A glutamate set between a methionine and a leucine on a helix is the landmark of this site on the target, a tail assembly chaperone. Our binder is a nanobody, numbered sequentially along its chain, as is the target. All structures and binding outcomes here come from computation, not measurement.

Target sequence: MDILVGIKGNTFKMVFNLKVFRTLGKVWNLPSLPEVMERVSLIENIESGSFEVYEVLYDLIFQAIDCCPGNQIKISKEEIENLEISELMELAQGMTEGITASFPDSKTEEDTEKKITAPEN

Starting nanobody: QLQLVESGGGLVQAGGSLRLSCTASGRPVKMGWFRQGPGKEREFVALIISIDGSTYYADSVKGRFTISRDNAKNTLYLQMNSLKSEDTAVYYCAASRVLTSNLESFYYWGKGTRVTVSS

Co-folded model of the target and the binder:
Amino acid sequence: MDILVGIKGNTFKMVFNLKVFRTLGKVWNLPSLPEVMERVSLIENIESGSFEVYEVLYDLIFQAIDCCPGNQIKISKEEIENLEISELMELAQGMTEGITASFPDSKTEEDTEKKITAPEN
Amino acid sequence: QLQLVESGGGLVQAGGSLRLSCTASGRPVKMGWFRQGPGKEREFVALIISIDGSTYYADSVKGRFTISRDNAKNTLYLQMNSLKSEDTAVYYCAASRVLTSNLESFYYWGKGTRVTVSS
Repeated sequence: MDILVGIKGNTFKMVFNLKVFRTLGKVWNLPSLPEVMERVSLIENIESGSFEVYEVLYDLIFQAIDCCPGNQIKISKEEIENLEISELMELAQGMTEGITASFPDSKTEEDTEKKITAPEN
Repeated sequence: QLQLVESGGGLVQAGGSLRLSCTASGRPVKMGWFRQGPGKEREFVALIISIDGSTYYADSVKGRFTISRDNAKNTLYLQMNSLKSEDTAVYYCAASRVLTSNLESFYYWGKGTRVTVSS
């Protein structure tokens, strides 16, 4: 499933495939897809404000873009770390939707309530 | 933080026209209009995608409403022609910085502008 994101006036495509998750396994020193997916699932808790959740999110955004062929502009980890919190929360929601659509069996049936109403920030 | 400000709502006679505007802070990749009529759930009206200018419309408004954007003013428009009493609603501007396959999913919402179509 393809996701498009606007960052600093540029548009990037994201992928959520085995290359991304295997690379994250190397970055996080995790030897299996289930362990990587468990750590990836932390992004569902972005509202906790946990620094670990942000670090997972930064790594996931970077690899989802970097592993995707066809992006004409490279993005740096620093650019991702400089995103506004509202941008990160929107990305976390969109990526959760994309990952869930890619791996429905890796996640229990969960009511992912979308924030379609006015924001509460 | 992305903020949306709608304007242009009002009272108009059936068969008439009205143009809604929405000014956005920031640079969203997707913008759209939704509406909520009395006693109804919020429903999709139209959207536009910034990367290629593609537009999508609800069947109930096709041929009567036109969505457009002025990139220089960072302003979204909804031209509403041949208005019917069924078009009476609060109209909401919506935007996202993320585009997924769920085209009608939006993250940021305006406060809305009221449109009343009288017979």

Each candidate is built on the best design so far, and its edits carry forward only if predicted binding improves.

## Candidate 1: Tyr107His

Tyr107His puts a smaller, more polar ring late in CDR3, the third binding loop. The starting design has no reliably modelled position on the target, so the tyrosine's contacts are unknown. If you make this edit, predicted binding goes down. The variant cannot be placed reliably either.

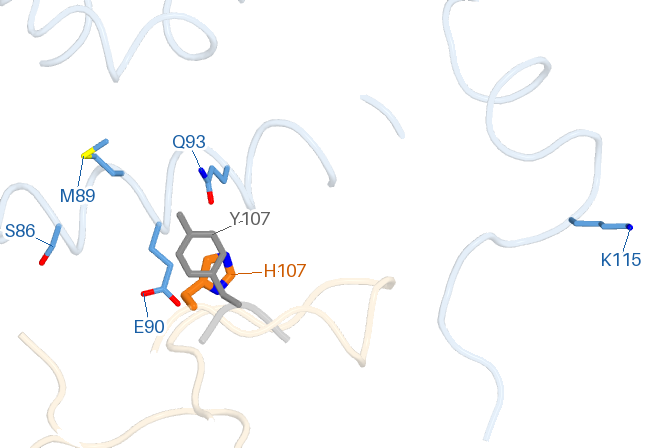
Tyr107His is shown with the old side chain gray, the new one orange, and target residues including Met89, Glu90 and Gln93 blue. These views use one predicted model apiece and draw its polar contacts as dashes; the text counts only contacts that most of the models share.

## Candidate 2: Arg97His/Phe106Gln

Arg97His/Phe106Gln replaces a charged and an aromatic residue in CDR3, neither with known partners. The predicted change in binding is a decrease. Placement remains uncertain, and the two effects cannot be separated.

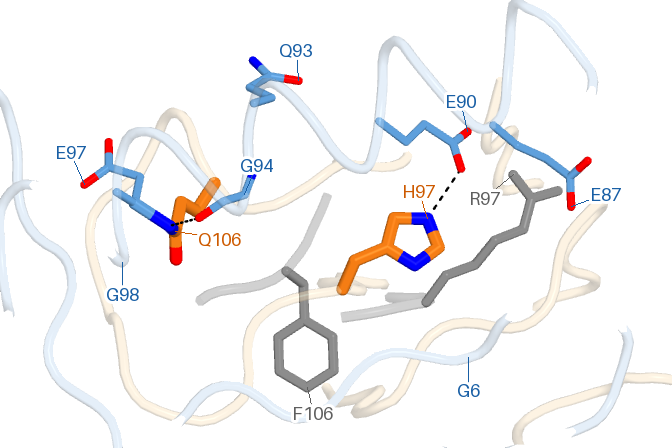
Arg97His/Phe106Gln is shown with target Gly6, Glu87, Glu90 and Glu97.

## Candidate 3: Thr100Ser

Thr100Ser removes a methyl group in mid-CDR3, where contacts are likewise unknown. In the model, this variant looks like a worse binder than the start. There is no dependable structure to explain why.

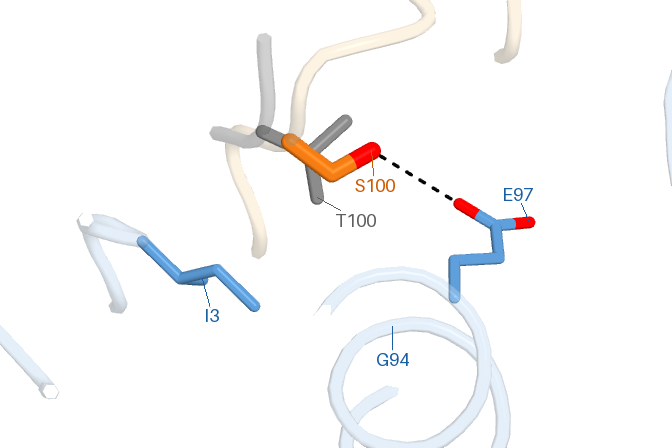
Thr100Ser is shown with target Ile3, Gly94 and Glu97.

## Candidate 4: Thr100Gln

Thr100Gln gives the same position a longer polar side chain. Against the start, it is computed to be worse. Its contacts also remain unresolved.

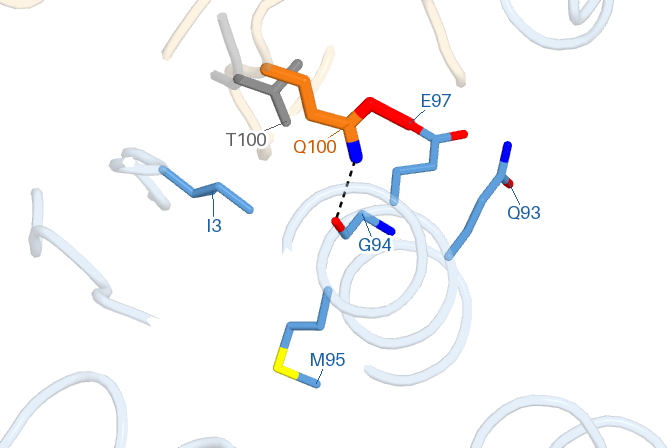
Thr100Gln is shown with target Ile3, Gln93, Gly94 and Glu97.

## Candidate 5: Arg27Gln/Val29Ala

Arg27Gln/Val29Ala removes a charge and trims a hydrophobic side chain in CDR1, the first binding loop, whose partners are unknown. Make these edits and predicted binding falls. Again the complex is too uncertain to suggest a cause.

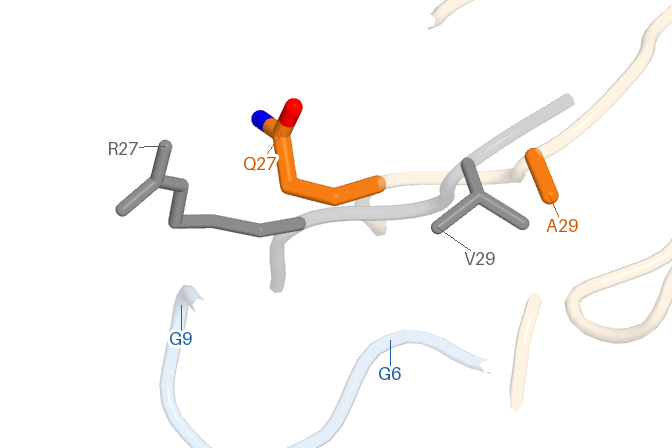
Arg27Gln/Val29Ala is shown with target Gly6 and Gly9.

## Candidate 6: Val98Met

Val98Met exchanges a short, branched CDR3 residue with no established contacts for a longer, flexible one. The computed effect is an increase in binding, and the edit is kept.

The nanobody now has a credible position. Met98 rests against target Val5, Leu91 and Gly94, and its backbone hydrogen-bonds to target Glu90. Methionine probably reaches a hydrophobic patch between strand and helix more easily than valine can.

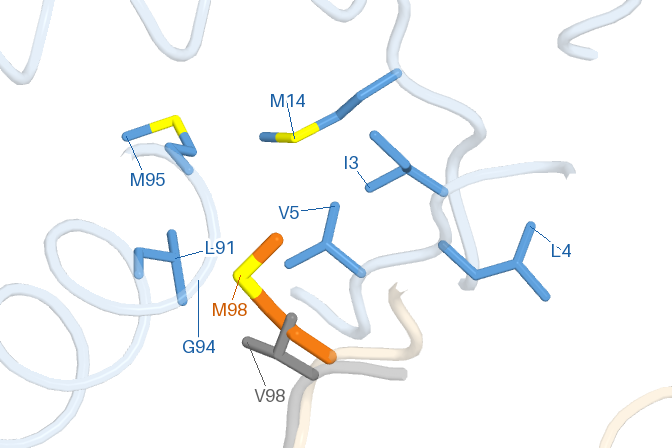
Val98Met is shown with target Val5, Met14, Leu91 and Gly94.

## Candidate 7: Val29Leu

Val29Leu lengthens a CDR1 residue that only grazes target Val5, Gly6 and Thr11. The modelled variant looks like a better binder than the best design so far, and it carries forward.

Leu29 lies against target Leu4, Val5 and Gly6, suggesting that the extra carbon closes a gap to the strand. Elsewhere, binder Met98 gains packing with target Glu90, while binder Leu99 and Thr100 lose theirs with target Met1 and Gly94, respectively.

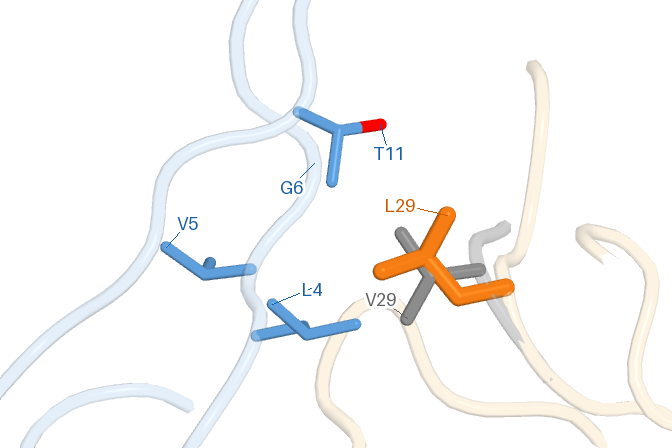
Val29Leu is shown with target Leu4, Val5, Gly6 and Thr11.

## Candidate 8: Arg97Asn/Ser105Asn/Tyr107Phe

All three edits lie in CDR3. Arg97 forms salt bridges with target Glu87 and Glu90, Ser105 hydrogen-bonds to target Glu97, and Tyr107 leans on target Met89, Glu90 and Gln93. Compared with the best design so far, the trio is predicted to be better, so all three stay.

Asn97 loses the salt bridges but retains backbone hydrogen bonds to target Gly6 and Glu90. Asn105 makes only glancing contacts, Phe107 preserves the ring's packing, and binder Tyr108 loses its bond and packing to target Glu90. The contacts do not explain the gain, though exposed salt bridges often contribute little because water competes for the charges.

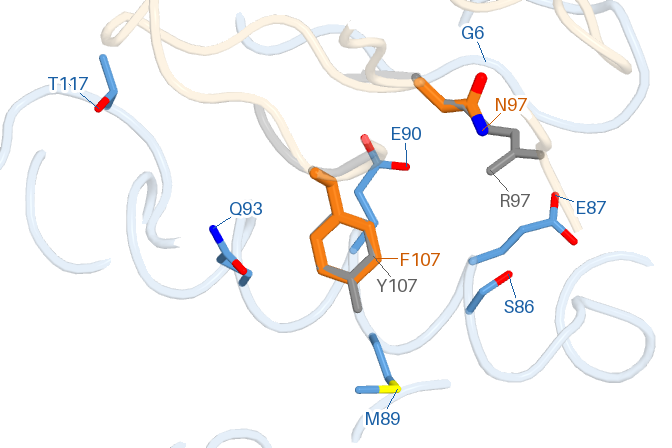
Arg97Asn/Tyr107Phe is shown with target Gly6, Glu87, Met89, Glu90 and Gln93.

## Candidate 9: Leu29Phe/Asn102Lys

Leu29Phe enlarges the residue lying along target Leu4 to Gly6, and Asn102Lys adds a charge where CDR3 brushes target Glu97. The predicted change is a large decrease in binding.

Phe29 adds contact with target Thr11 and Lys102 settles against target Glu97, while binder Phe107 loses packing with target Gln93. The ring may be too bulky, or the lysine costly to hold in place, but neither edit is tested alone.

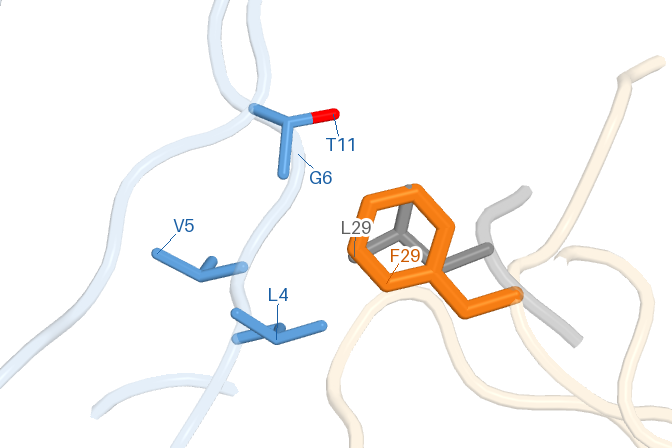
Leu29Phe is shown with target Leu4, Val5, Gly6 and Thr11.

## Candidate 10: Leu99Tyr

Leu99Tyr alters a CDR3 residue that both packs against target Leu4 and pairs with its backbone. The computed result is a decrease in binding.

Tyr99 keeps both interactions, while binder Phe107 slips from target Gln93. The larger ring apparently earns nothing and may shift the loop.

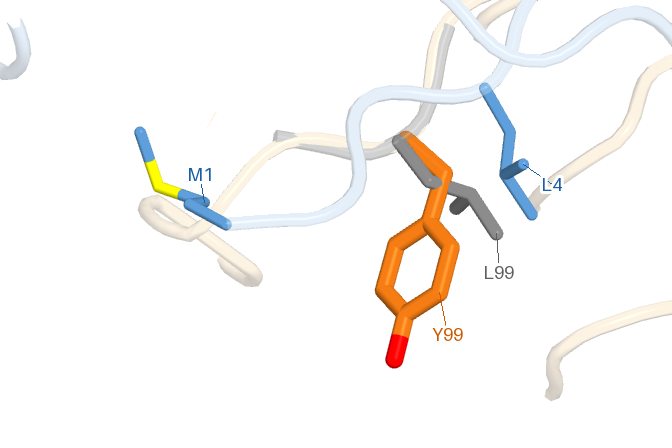
Leu99Tyr is shown with target Met1 and Leu4.

## Candidate 11: Leu99Ile/Glu104Asp

Leu99Ile moves a branch point beside target Leu4, and Glu104Asp shortens a CDR3 residue that skims target Ile116. In the model, this variant looks neither better nor worse than the best design so far, and it is not kept.

Ile99 retains the interactions with target Leu4 and adds target Met1, while Asp104 sits against target Ile116. Both edits conserve their chemistry, which may explain the tolerance.

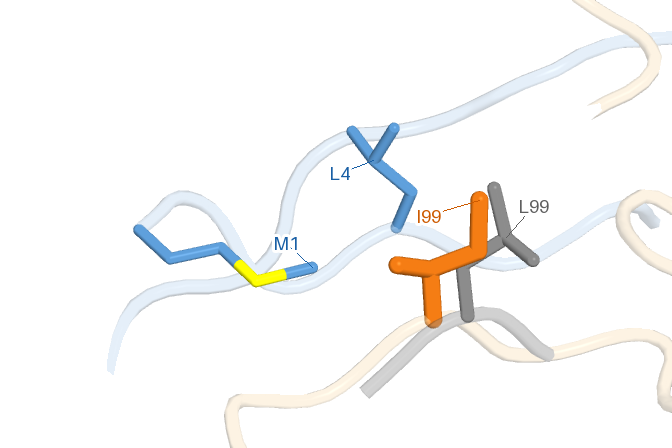
Leu99Ile is shown with target Met1 and Leu4.

## Candidate 12: Glu104Val/Asn105Met/Tyr108His

These CDR3 residues touch the target only lightly: Glu104 at target Ile116, Asn105 around target Gln93 and Glu97, and Tyr108 at target Ser86, Glu87 and Glu90. Against the best design so far, the combination is computed to be worse.

Val104 still only skims the surface, Met105 packs against target Glu97, and His108 hydrogen-bonds to target Glu90. Binder Phe107 loses its hydrophobic contact with target Met89, which may outweigh those additions.

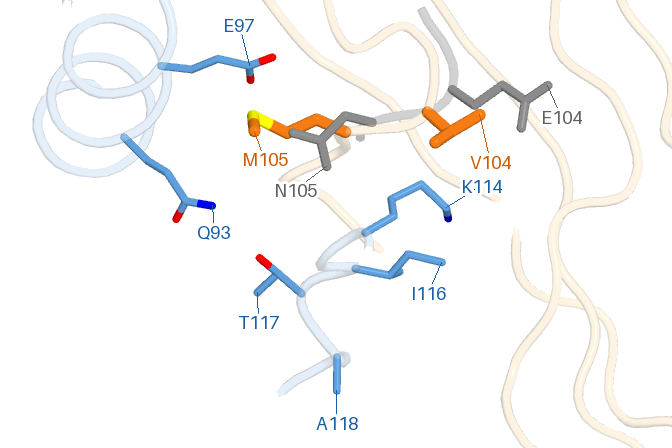
Glu104Val/Asn105Met is shown with target Gln93, Glu97, Ile116 and Thr117.

## Candidate 13: Leu99His/Phe106Met

Leu99His puts a polar ring at the contact with target Leu4, and Phe106Met changes a CDR3 residue with no consistent target partner. If you make both edits, predicted binding goes down.

His99 keeps leucine's interactions, and Met106 still lacks a partner. Binder Ile51 and Ser96 gain contacts with target Thr11 and Glu90, respectively, while binder Leu29 loses target Gly6. A ring may suit position 99 poorly, as with tyrosine, though Phe106 could also support the loop internally.

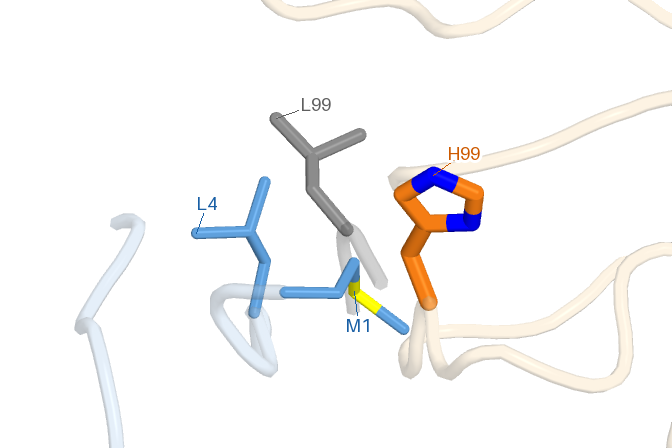
Leu99His is shown with target Met1 and Leu4.

## Candidate 14: Asn97Tyr/Asn102Ser

Asn97 holds target Gly6 and Glu90 through its backbone alone, and Asn102 just reaches target Glu97. The predicted change for Asn97Tyr/Asn102Ser is an increase in binding, and both edits carry forward.

Tyr97 keeps the backbone bonds and adds packing against target Glu87. Ser102 and its neighbor Ser101 both hydrogen-bond to target Glu97. Binder Tyr108 gains a bond to target Ser86, although binder Phe107 loses target Gln93. Hydroxyls are good partners for a carboxylate and a ring offers broad packing, so either edit could contribute.

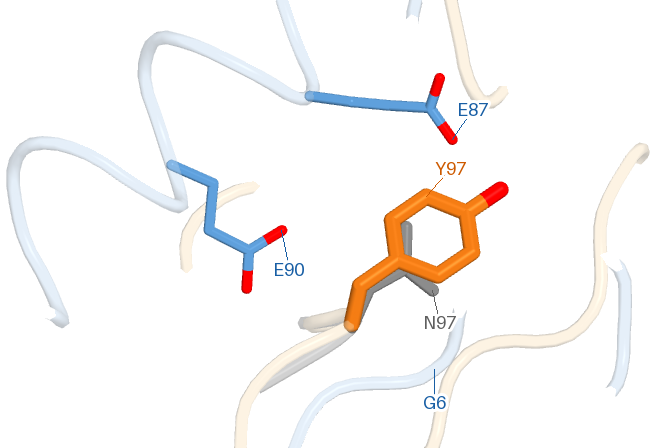
Asn97Tyr is shown with target Gly6, Glu87 and Glu90.

## Candidate 15: Tyr97Asp

Tyr97Asp swaps the ring resting on target Glu87 for a short acid. The modelled variant looks like a far worse binder than the best design so far.

The backbone bonds survive, but the packing disappears and Asp97 brings negative charge close to target Glu90, making repulsion a likely cause. Binder Gln1 also loses target Glu84 and Ser86, and new contacts from binder Arg42 and Ser96 apparently cannot compensate.

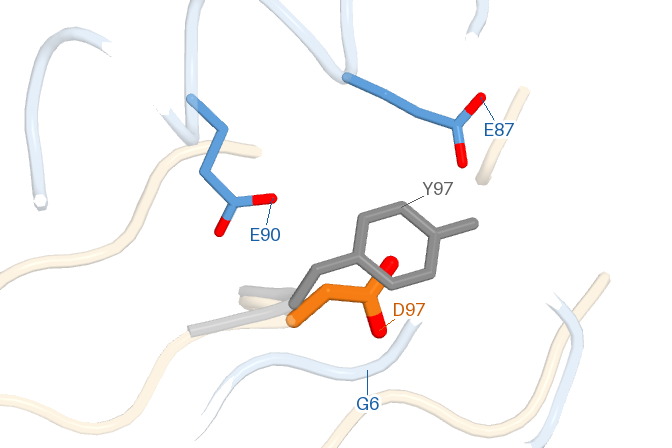
Tyr97Asp is shown with target Gly6, Glu87 and Glu90.

## Candidate 16: Leu29Ile

Leu29Ile reshapes the CDR1 contact with target Leu4, Val5 and Gly6. Against the best design so far, predicted binding is about equivalent, so leucine stays.

Ile29 holds target Leu4 and Val5 but not Gly6, while binder Ile51 gains target Thr11. Aliphatic size seems to matter more here than exact branching.

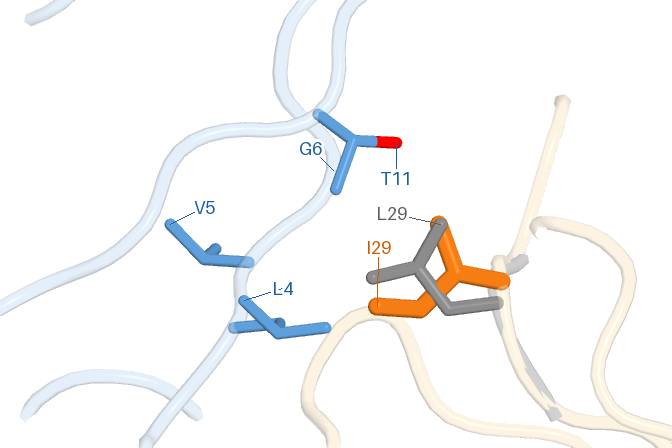
Leu29Ile is shown with target Leu4, Val5, Gly6 and Thr11.

## Candidate 17: Tyr97Arg

Tyr97Arg restores the original positive residue in place of the ring against target Glu87. Make this edit and predicted binding drops.

Arg97 keeps the packing and backbone bonds but forms no salt bridge this time. Binder Tyr108 shifts its hydrogen bond from target Ser86 to Glu90, and binder Gln1 loses packing with target Ser86. A flexible, charged side chain may cost more to hold here than tyrosine does.

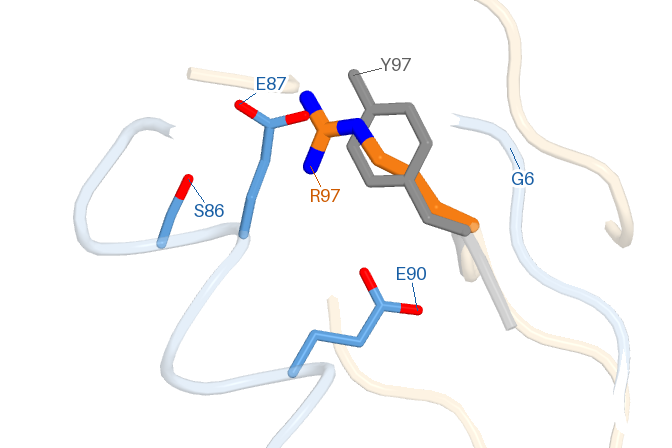
Tyr97Arg is shown with target Gly6, Ser86, Glu87 and Glu90.

## What the predictions favor

The best design overall is candidate 14, carrying Val29Leu/Arg97Tyr/Val98Met/Asn102Ser/Ser105Asn/Tyr107Phe. It is predicted to bind far better than the start, with a confidently modelled interface.

Final nanobody: QLQLVESGGGLVQAGGSLRLSCTASGRPLKMGWFRQGPGKEREFVALIISIDGSTYYADSVKGRFTISRDNAKNTLYLQMNSLKSEDTAVYYCAASYMLTSSLENFFYWGKGTRVTVSS

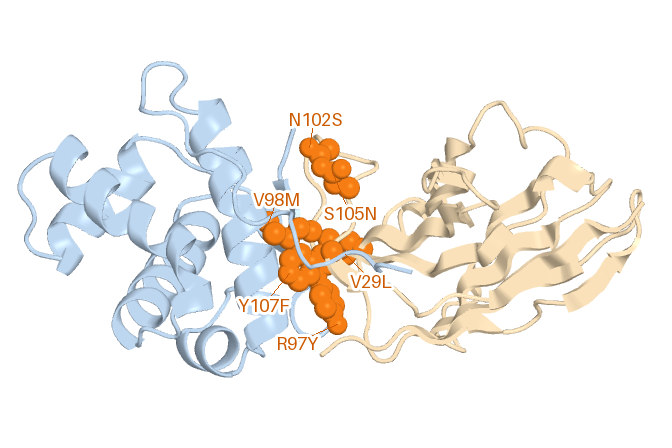
The final complex is shown with the target pale blue, the binder pale orange, and side chains that differ from the start as orange spheres.

The predictions favor a binder that grips the target's strand and helix together. Binder positions 97 and 99 pair with the backbone of target Gly6 and Leu4, and methionine at 98 bridges target Val5 and Leu91. Leucine or isoleucine suits binder positions 29 and 99 along the strand.

On the acidic helix, the models prefer tyrosine to arginine or aspartate at binder position 97. The favored design also gathers the hydroxyls of Thr100, Ser101 and Ser102 around target Glu97, and sets Phe107 on target Met89 and Tyr108 on target Ser86, though their separate contributions are uncertain.

Above all, the predictions argue against an acid at binder position 97, beside target Glu90. They also disfavor tyrosine at binder position 99 and, less certainly because other edits come with them, histidine there, phenylalanine at 29 and lysine at 102.